# Mutating a minibinder against YxaF

The starting design is a 64-residue minibinder that rests its first and third helices against YxaF, a putative bacterial helix-turn-helix transcriptional regulator.

Target: MVSTISAARERVQATAERLFAERGYKAVTLRDIAQELGIRQASLYYHFPGGKEELYVTVTERGLQAHREGLEQAIAGAGDSLEASLRAILNWLATHAPVDVGRMLLADLPAISEEPRKRLTGLLVECLIQPIEQMLKAAQERREARPVDPRFAALAILSLAEVLHAHARLSGKEASELVEAALPMLLDGLRA

Starting design: SKEKKRRLKKDAASMFKHIDNYPISEDDKKIFREYIDFMKRYFEGDEEDEEFLDALDELEELLN

The predicted pose of the binder on its target:
Amino acid sequence: MVSTISAARERVQATAERLFAERGYKAVTLRDIAQELGIRQASLYYHFPGGKEELYVTVTERGLQAHREGLEQAIAGAGDSLEASLRAILNWLATHAPVDVGRMLLADLPAISEEPRKRLTGLLVECLIQPIEQMLKAAQERREARPVDPRFAALAILSLAEVLHAHARLSGKEASELVEAALPMLLDGLRA
Amino acid sequence: SKEKKRRLKKDAASMFKHIDNYPISEDDKKIFREYIDFMKRYFEGDEEDEEFLDALDELEELLN
Repeated sequence: MVSTISAARERVQATAERLFAERGYKAVTLRDIAQELGIRQASLYYHFPGGKEELYVTVTERGLQAHREGLEQAIAGAGDSLEASLRAILNWLATHAPVDVGRMLLADLPAISEEPRKRLTGLLVECLIQPIEQMLKAAQERREARPVDPRFAALAILSLAEVLHAHARLSGKEASELVEAALPMLLDGLRA
Repeated sequence: SKEKKRRLKKDAASMFKHIDNYPISEDDKKIFREYIDFMKRYFEGDEEDEEFLDALDELEELLN
């Protein structure tokens, strides 16, 4: 039987992860998290004595690793096809917790201590940028993609995915529908 | 120092758990109140610790 304390810690992490992803580090308070969970703010310090920063670092590492796994599986399942790989990547990103890379680099990560900031910056590159970059490099080696800078293209794809996620939320349309609408434009820019 | 603050918060975690989850004897209330007062003085004056100080105030109310 799972202990009540272990289950409570998991509820805290899940709620915090969603709120940080939606609003950014600075806009979320421990009071906001406690109120949504119906617990005392002090209970958060039992689970996370380091407070908001410890909680943010813990859930952000978890979220980045989950994105790495999802992206790697999506790319592996697509085989040696640029179109299938891009479709799978965009669908994964558009249907999972949004990652605002610009906000993270320019606002969230600068607001935390240097050591976790460096670690999370490395994870952001490893978990989000590198899988897409490596897929693009492989497509270039197959001569399926034109010789654009693969890191810059990966960042552009991540930015597009964020826009698609936001658009789906604002419009009520299915994320896959928006991916299919955007995919031809992206392919025309990338294909050899 | 930040390392000392982190250690103090970690050492206090079992007190937070006790106050939050269990009935507290009058003798234990005195002990917990004194420790909360010490921590308030240690952490006051730094903006980054405001949320921790708020949590201490919340626990202190439970001891009344």

From helix 1, K9, F16, K17 and D20 reach a stretch of the target that includes R40, Y45, Y46 and P49. From helix 3, E51, D54 and E58 make polar contacts around target L30, R31 and Q41, while F52, A55, L59 and L62 pack against target R40, A42 and Y45. Every structure and binding outcome here is computed, and none is measured.

## Design 1: E58Y

Binder E58 packs on target Q41 and hydrogen-bonds to the backbone of Q41 and A42. With E58Y, binding is predicted to weaken. The variant finds no reliable pose, probably because tyrosine cannot reproduce the carboxylate's hold on that backbone.

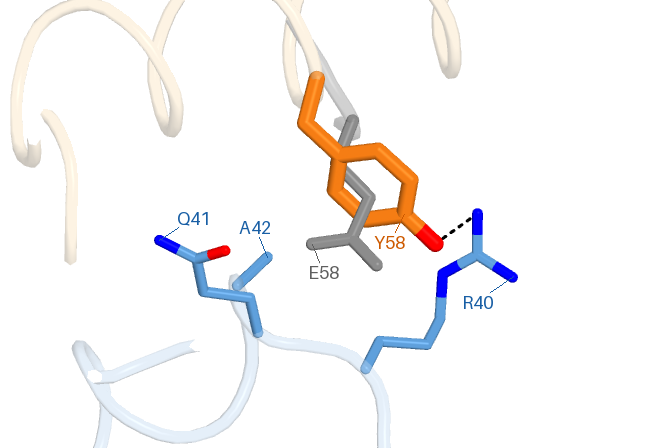
E58Y beside target R40, Q41 and A42, with the old side chain gray, the new one orange and target residues blue. Here and below, any dashes link polar atoms that lie close in one sampled model; the text follows the consensus of the predictions, so the two can differ.

## Design 2: F52V and A55K

Binder F52 packs on target Y45 and hydrogen-bonds to it through the backbone, while A55 sits against target A42 and Y45. Set against the running best, still the starting design, this variant is a weaker predicted binder. Its placement is uncertain, and either the lost ring or crowding by lysine could be responsible.

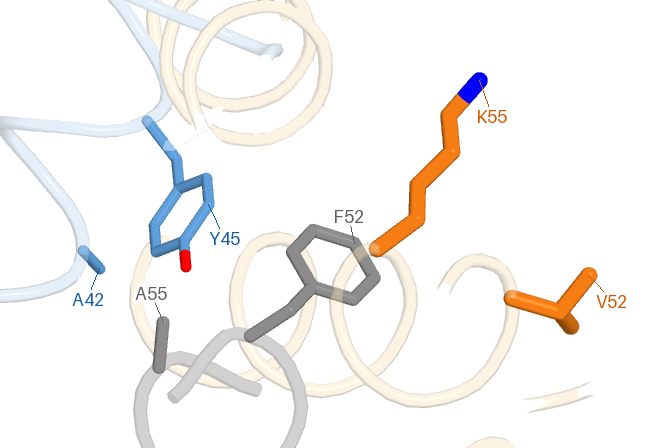
F52V and A55K laid onto the earlier pose, with target A42 and Y45.

## Design 3: F52V

Here only F52, the ring against target Y45, changes. The computed effect on binding is a reduction, again without a dependable pose. Valine is enough to do harm, presumably because it is too short to cover the tyrosine.

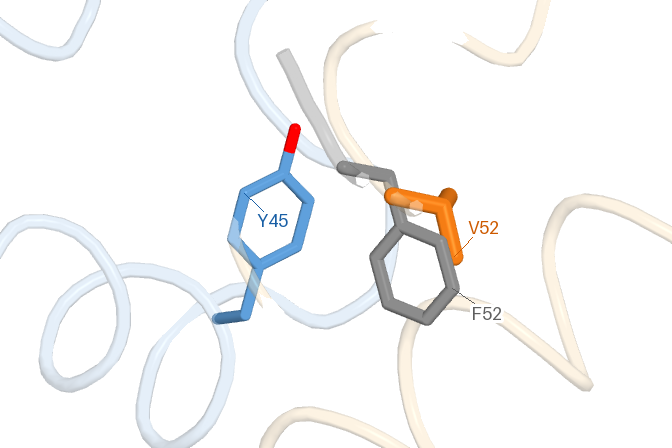
F52V laid onto the earlier pose, with target Y45.

## Design 4: R6Y and D54E

Binder R6 has no steady target contact, and D54 forms a salt bridge with target R31. The variant should bind more tightly than the running best, and it takes over that role. Y6 packs on target P49 and G50. Binder E54 keeps the bridge and, perhaps through its longer reach, adds a hydrogen bond to target Q41. Binder K2 also gains one to target S113. Either mutation could account for the gain.

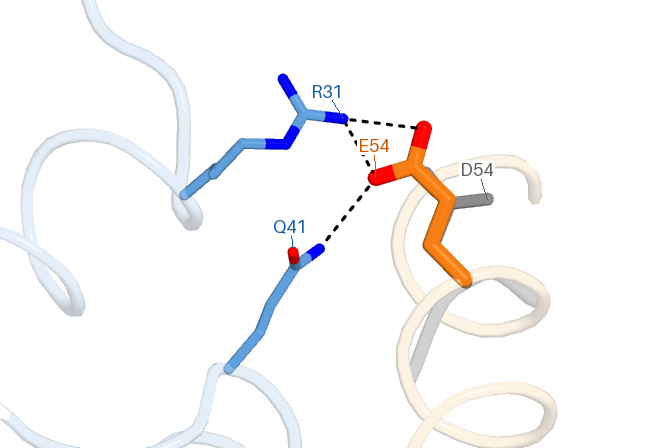
D54E with target R31 and Q41.

## Design 5: E58L

Binder E58 now packs on target R40 and Q41, keeping its bonds to the Q41 and A42 backbone. With E58L, predicted binding weakens sharply and no convincing pose emerges. Leucine's side chain cannot hydrogen-bond, so packing alone seems insufficient here.

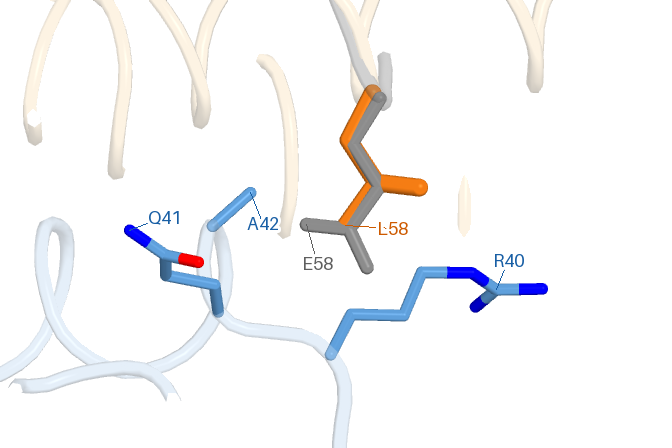
E58L laid onto the earlier pose, with target R40, Q41 and A42.

## Design 6: D20N

Binder D20 makes a salt bridge and a backbone hydrogen bond with target R40, and also bonds to target S43 and Y46. The D20N variant is a weaker binder in the model, with no settled pose. Asparagine keeps the shape but drops the charge, which suggests that the carboxylate matters at this stage.

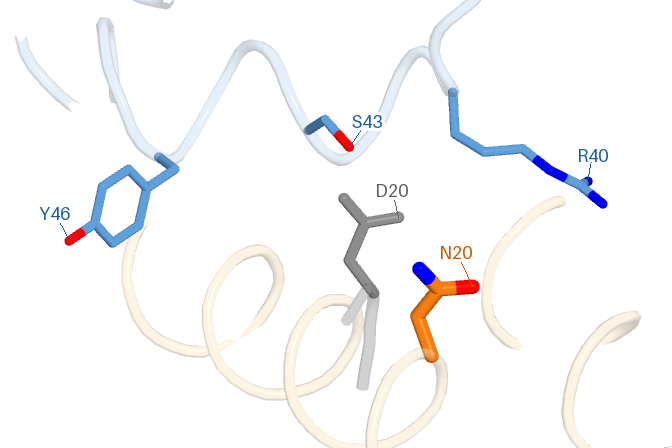
D20N with target R40, S43 and Y46.

## Design 7: E51I and F52Y

Binder E51 packs on target T29 and L30, bonds to the L30 backbone, and uses its own backbone to bond to target Q41. F52 lies against target Y45. The predicted effect is a large reduction in binding, and the pose becomes unreliable. Isoleucine removes a hydrogen-bond acceptor and tyrosine adds a hydroxyl that may not fit, but their effects cannot be separated.

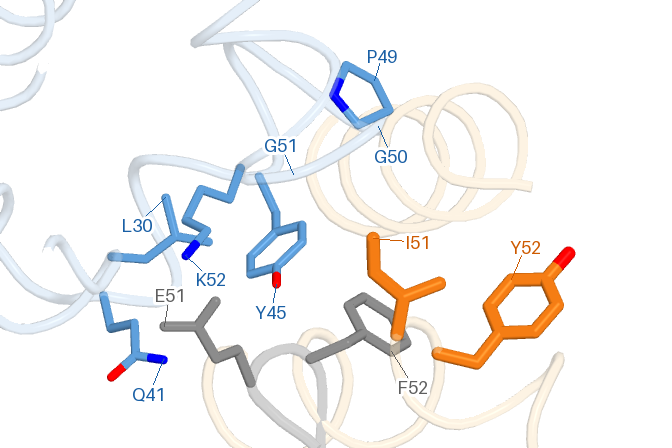
E51I and F52Y laid onto the earlier pose, with target L30, Q41, Y45 and P49 through K52.

## Design 8: F16L and E54Y

Binder F16 packs on target Y45, and binder E54 engages target R31 and Q41. This variant should bind less tightly than the running best. L16 touches target A42, S43 and Y46 instead. Y54 packs on and hydrogen-bonds to R31, but the salt bridge and Q41 bond are gone. Binder D20 and L59 also lose contacts, while K9 and A13 gain target Y45. The missing charge is one plausible cause.

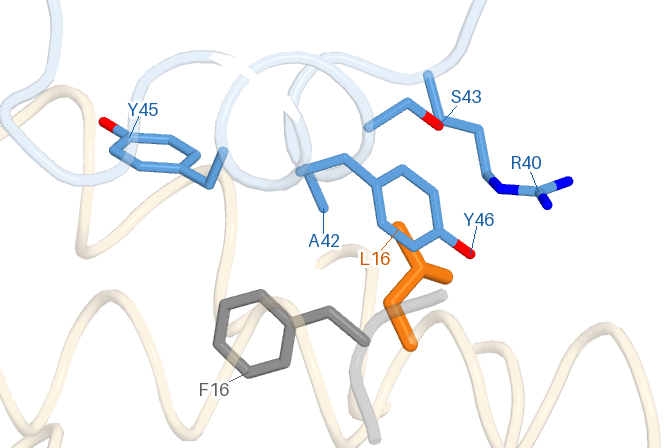
F16L with target R40, A42, S43, Y45 and Y46.

## Design 9: E54S

This time binder E54, the partner of target R31 and Q41, changes alone. With serine there, binding is expected to weaken. S54 still hydrogen-bonds to R31 but misses Q41, and binder L59 leaves target A42. A neutral hydrogen bond appears to be a poor substitute for a long, charged side chain.

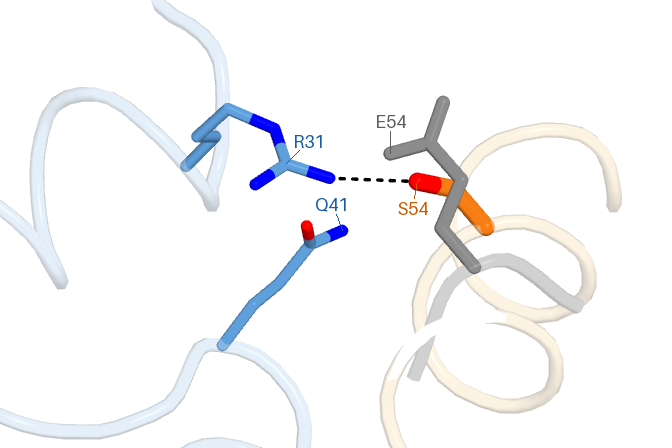
E54S with target R31 and Q41.

## Design 10: A13G

Binder A13 packs on target Y46. The A13G variant is a stronger predicted binder and becomes the running best. G13 only grazes target A42, Y45 and Y46, but other contacts shift: binder Y6 gains packing on target E54, K9 gains target Y45, and F16 moves from Y45 to target R40. The K2 bond to target S113 and the D20 salt bridge to R40 disappear. Removing the methyl probably lets helix 1 settle into a better fit, even though glycine usually destabilizes a helix.

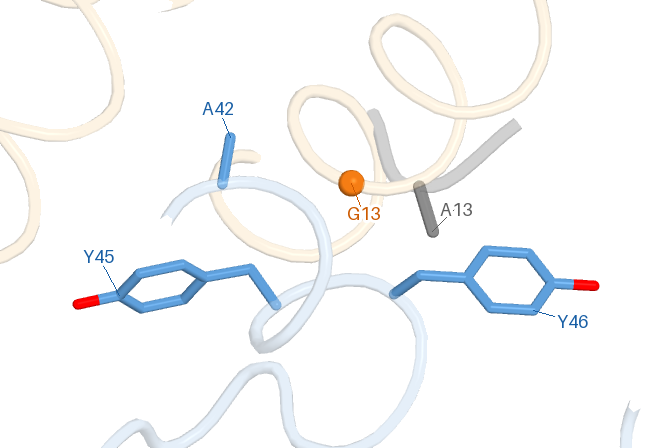
A13G with target A42, Y45 and Y46.

## Design 11: K9Q

Binder K9 packs on target Y45 and P49. The computed effect of K9Q is roughly neutral, so lysine stays. Q9 keeps the Y45 packing and bonds to the P49 backbone, while binder Y6 loses touch with target E54. The gain and loss may cancel.

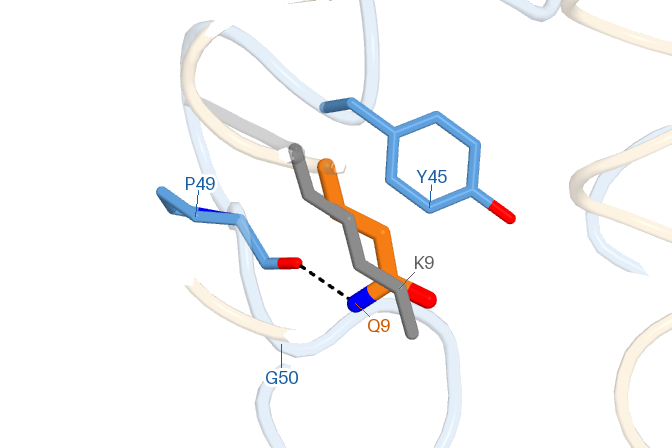
K9Q with target Y45, P49 and G50.

## Design 12: G13L and L62V

Binder G13 lightly brushes target A42, Y45 and Y46, and L62 packs on target R40. The variant should bind far less tightly than the running best. L13 packs on Y46 and V62 still touches R40, but much of the glycine-induced shift reverses: binder K9 leaves Y45, F16 returns to it, and the old K2 and D20 bonds reappear. This suggests that bulk at 13 props the helix away, though valine may contribute to the loss.

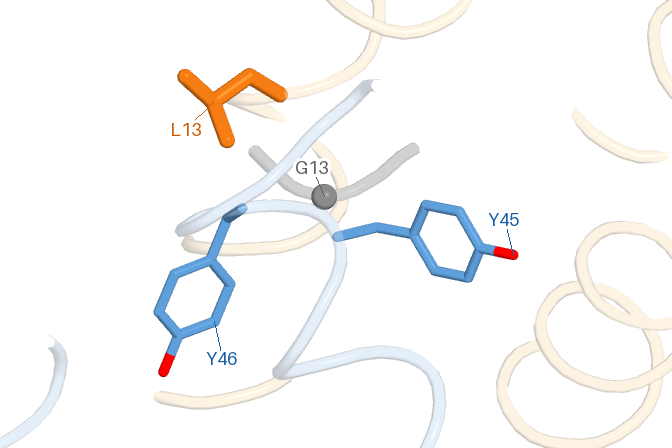
G13L with target Y45 and Y46, the old binder laid onto the new pose.

## Design 13: S14N

Binder S14 makes only glancing contact with target Y46. With S14N, predicted binding remains about the same, and the running best stands. Asparagine is just as peripheral, which probably explains the indifference.

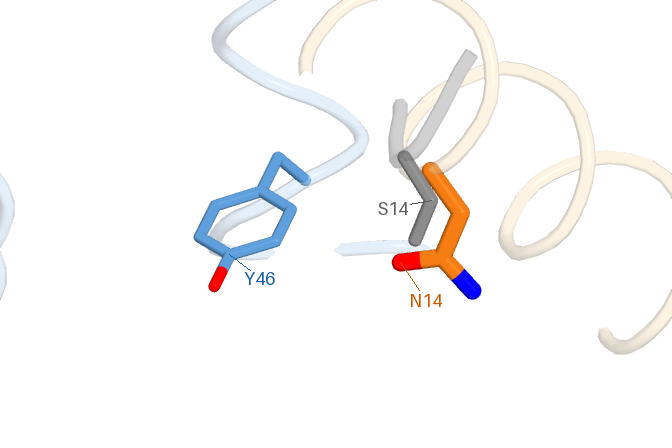
S14N with target Y46.

## Design 14: S14N and K17F

S14N, at the fringe of target Y46, is now paired with a mutation of binder K17, which packs on that tyrosine. The variant is a stronger binder by prediction, and both mutations carry forward. N14 remains marginal, and F17 packs on Y46. Since S14N alone was neutral, K17F is the likely source: a rigid ring should suit an aromatic partner better than a flexible, charged lysine.

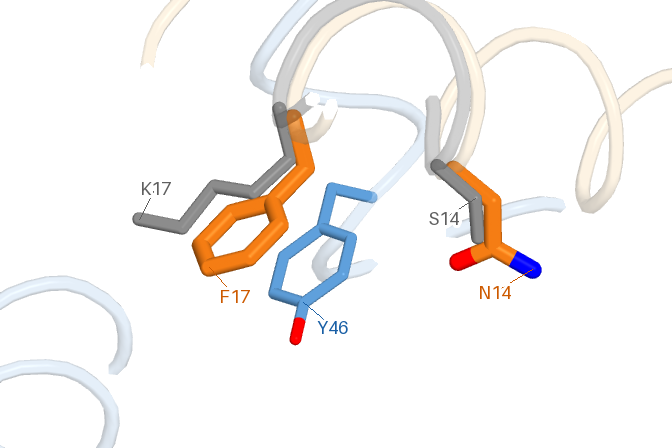
S14N and K17F with target Y46.

## Design 15: K10L

Binder K10 packs on target P49. The modelled effect of K10L is a reduction in binding. Leucine also packs on P49, so the contacts leave the loss unexplained.

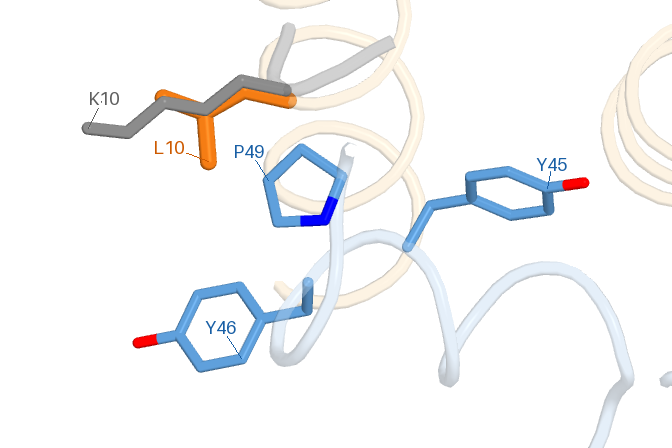
K10L with target Y45, Y46 and P49.

## Design 16: L62Y

Binder L62 lies against target R40. The L62Y variant should bind less tightly than the running best. Tyrosine keeps that partner and adds no others, and the contacts give no clear reason for the decline.

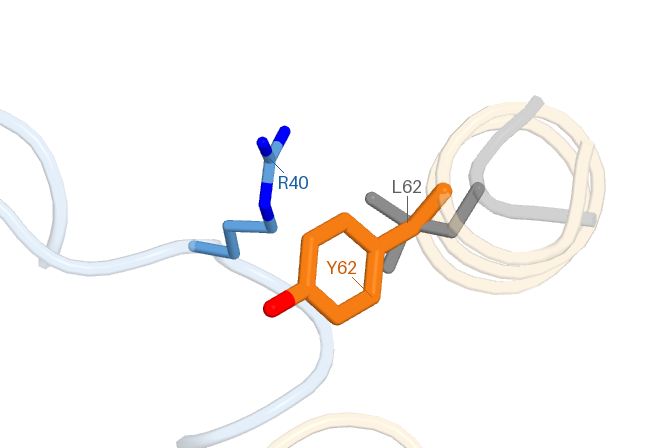
L62Y with target R40.

## Design 17: K9P and F16T

Binder K9 rests on target Y45 and P49, and F16 on target R40, A42 and S43. With both mutated, binding is predicted to weaken greatly, and no trustworthy pose remains. Proline may disrupt helix 1 and threonine may leave a gap, but neither is tested alone.

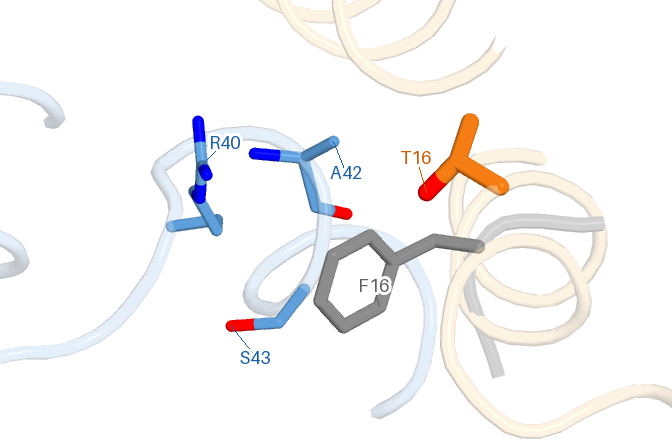
F16T laid onto the earlier pose, with target R40, A42 and S43.

## Design 18: E51S and E58D

Binder E51 packs on target T29 and L30 and bonds to the L30 backbone, while E58 bonds to the backbone of target Q41 and A42. This variant is a weaker predicted binder. S51 retains only its backbone bond to Q41, and D58 bonds to Q41 but not A42. A new salt bridge from binder E61 to target R40 does not compensate. Both replacements look too short, though their shares of the loss are unknown.

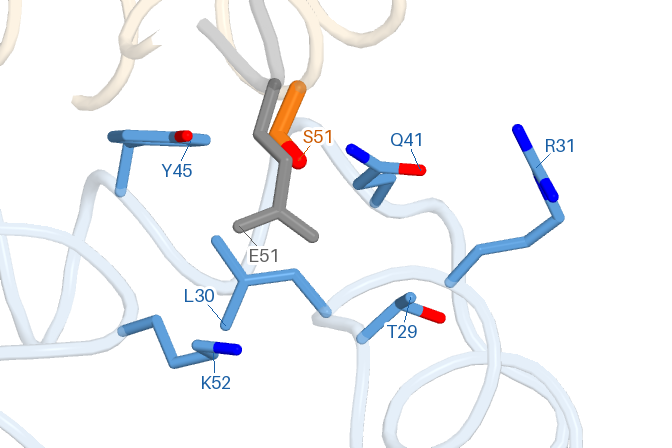
E51S with target T29, L30, R31, Q41, Y45 and K52.

## The final design

The best overall is design 14, carrying R6Y, A13G, S14N, K17F and D54E. It is predicted to bind far better than the starting design, with a confidently modelled interface.

Final design: SKEKKYRLKKDAGNMFFHIDNYPISEDDKKIFREYIDFMKRYFEGDEEDEEFLEALDELEELLN

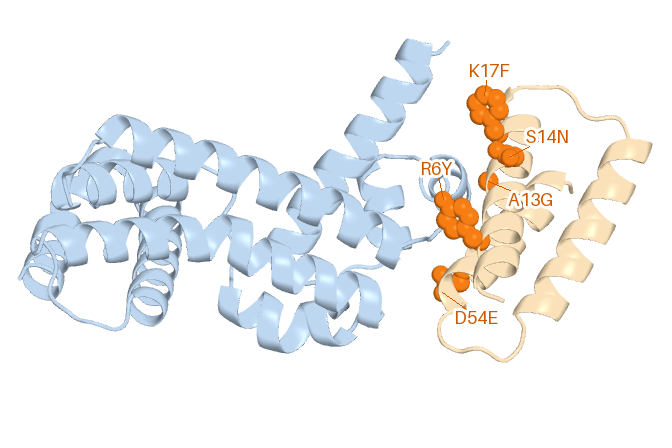
The final complex, with the target pale blue, the binder pale orange and the mutated side chains as orange spheres.

## What this target wants

On helix 3, the predictions favor glutamates at binder positions 51, 54 and 58, long enough to reach the target's L30 backbone, R31 and Q41 side chains, and Q41–A42 backbone, respectively. Every variant that shortens them or removes their charge fares worse. Beside them, F52 and A55 cover target Y45, and L59 and L62 pack on target A42 and R40.

On helix 1, they favor glycine at 13, with phenylalanines at 16 against target R40, A42 and S43 and at 17 against target Y46. Y6, K9 and K10 surround target P49, although Y6's benefit is never isolated. Position 9 tolerates glutamine, and 14 accepts serine or asparagine. Aspartate at 20 is preferred over asparagine, but that comparison predates the loss of its salt bridge.

The predictions argue against valine at 52, leucine at 10 and tyrosine at 62. On the less direct evidence of paired mutations, they also discourage bulk at 13, lysine at 55 and proline within helix 1.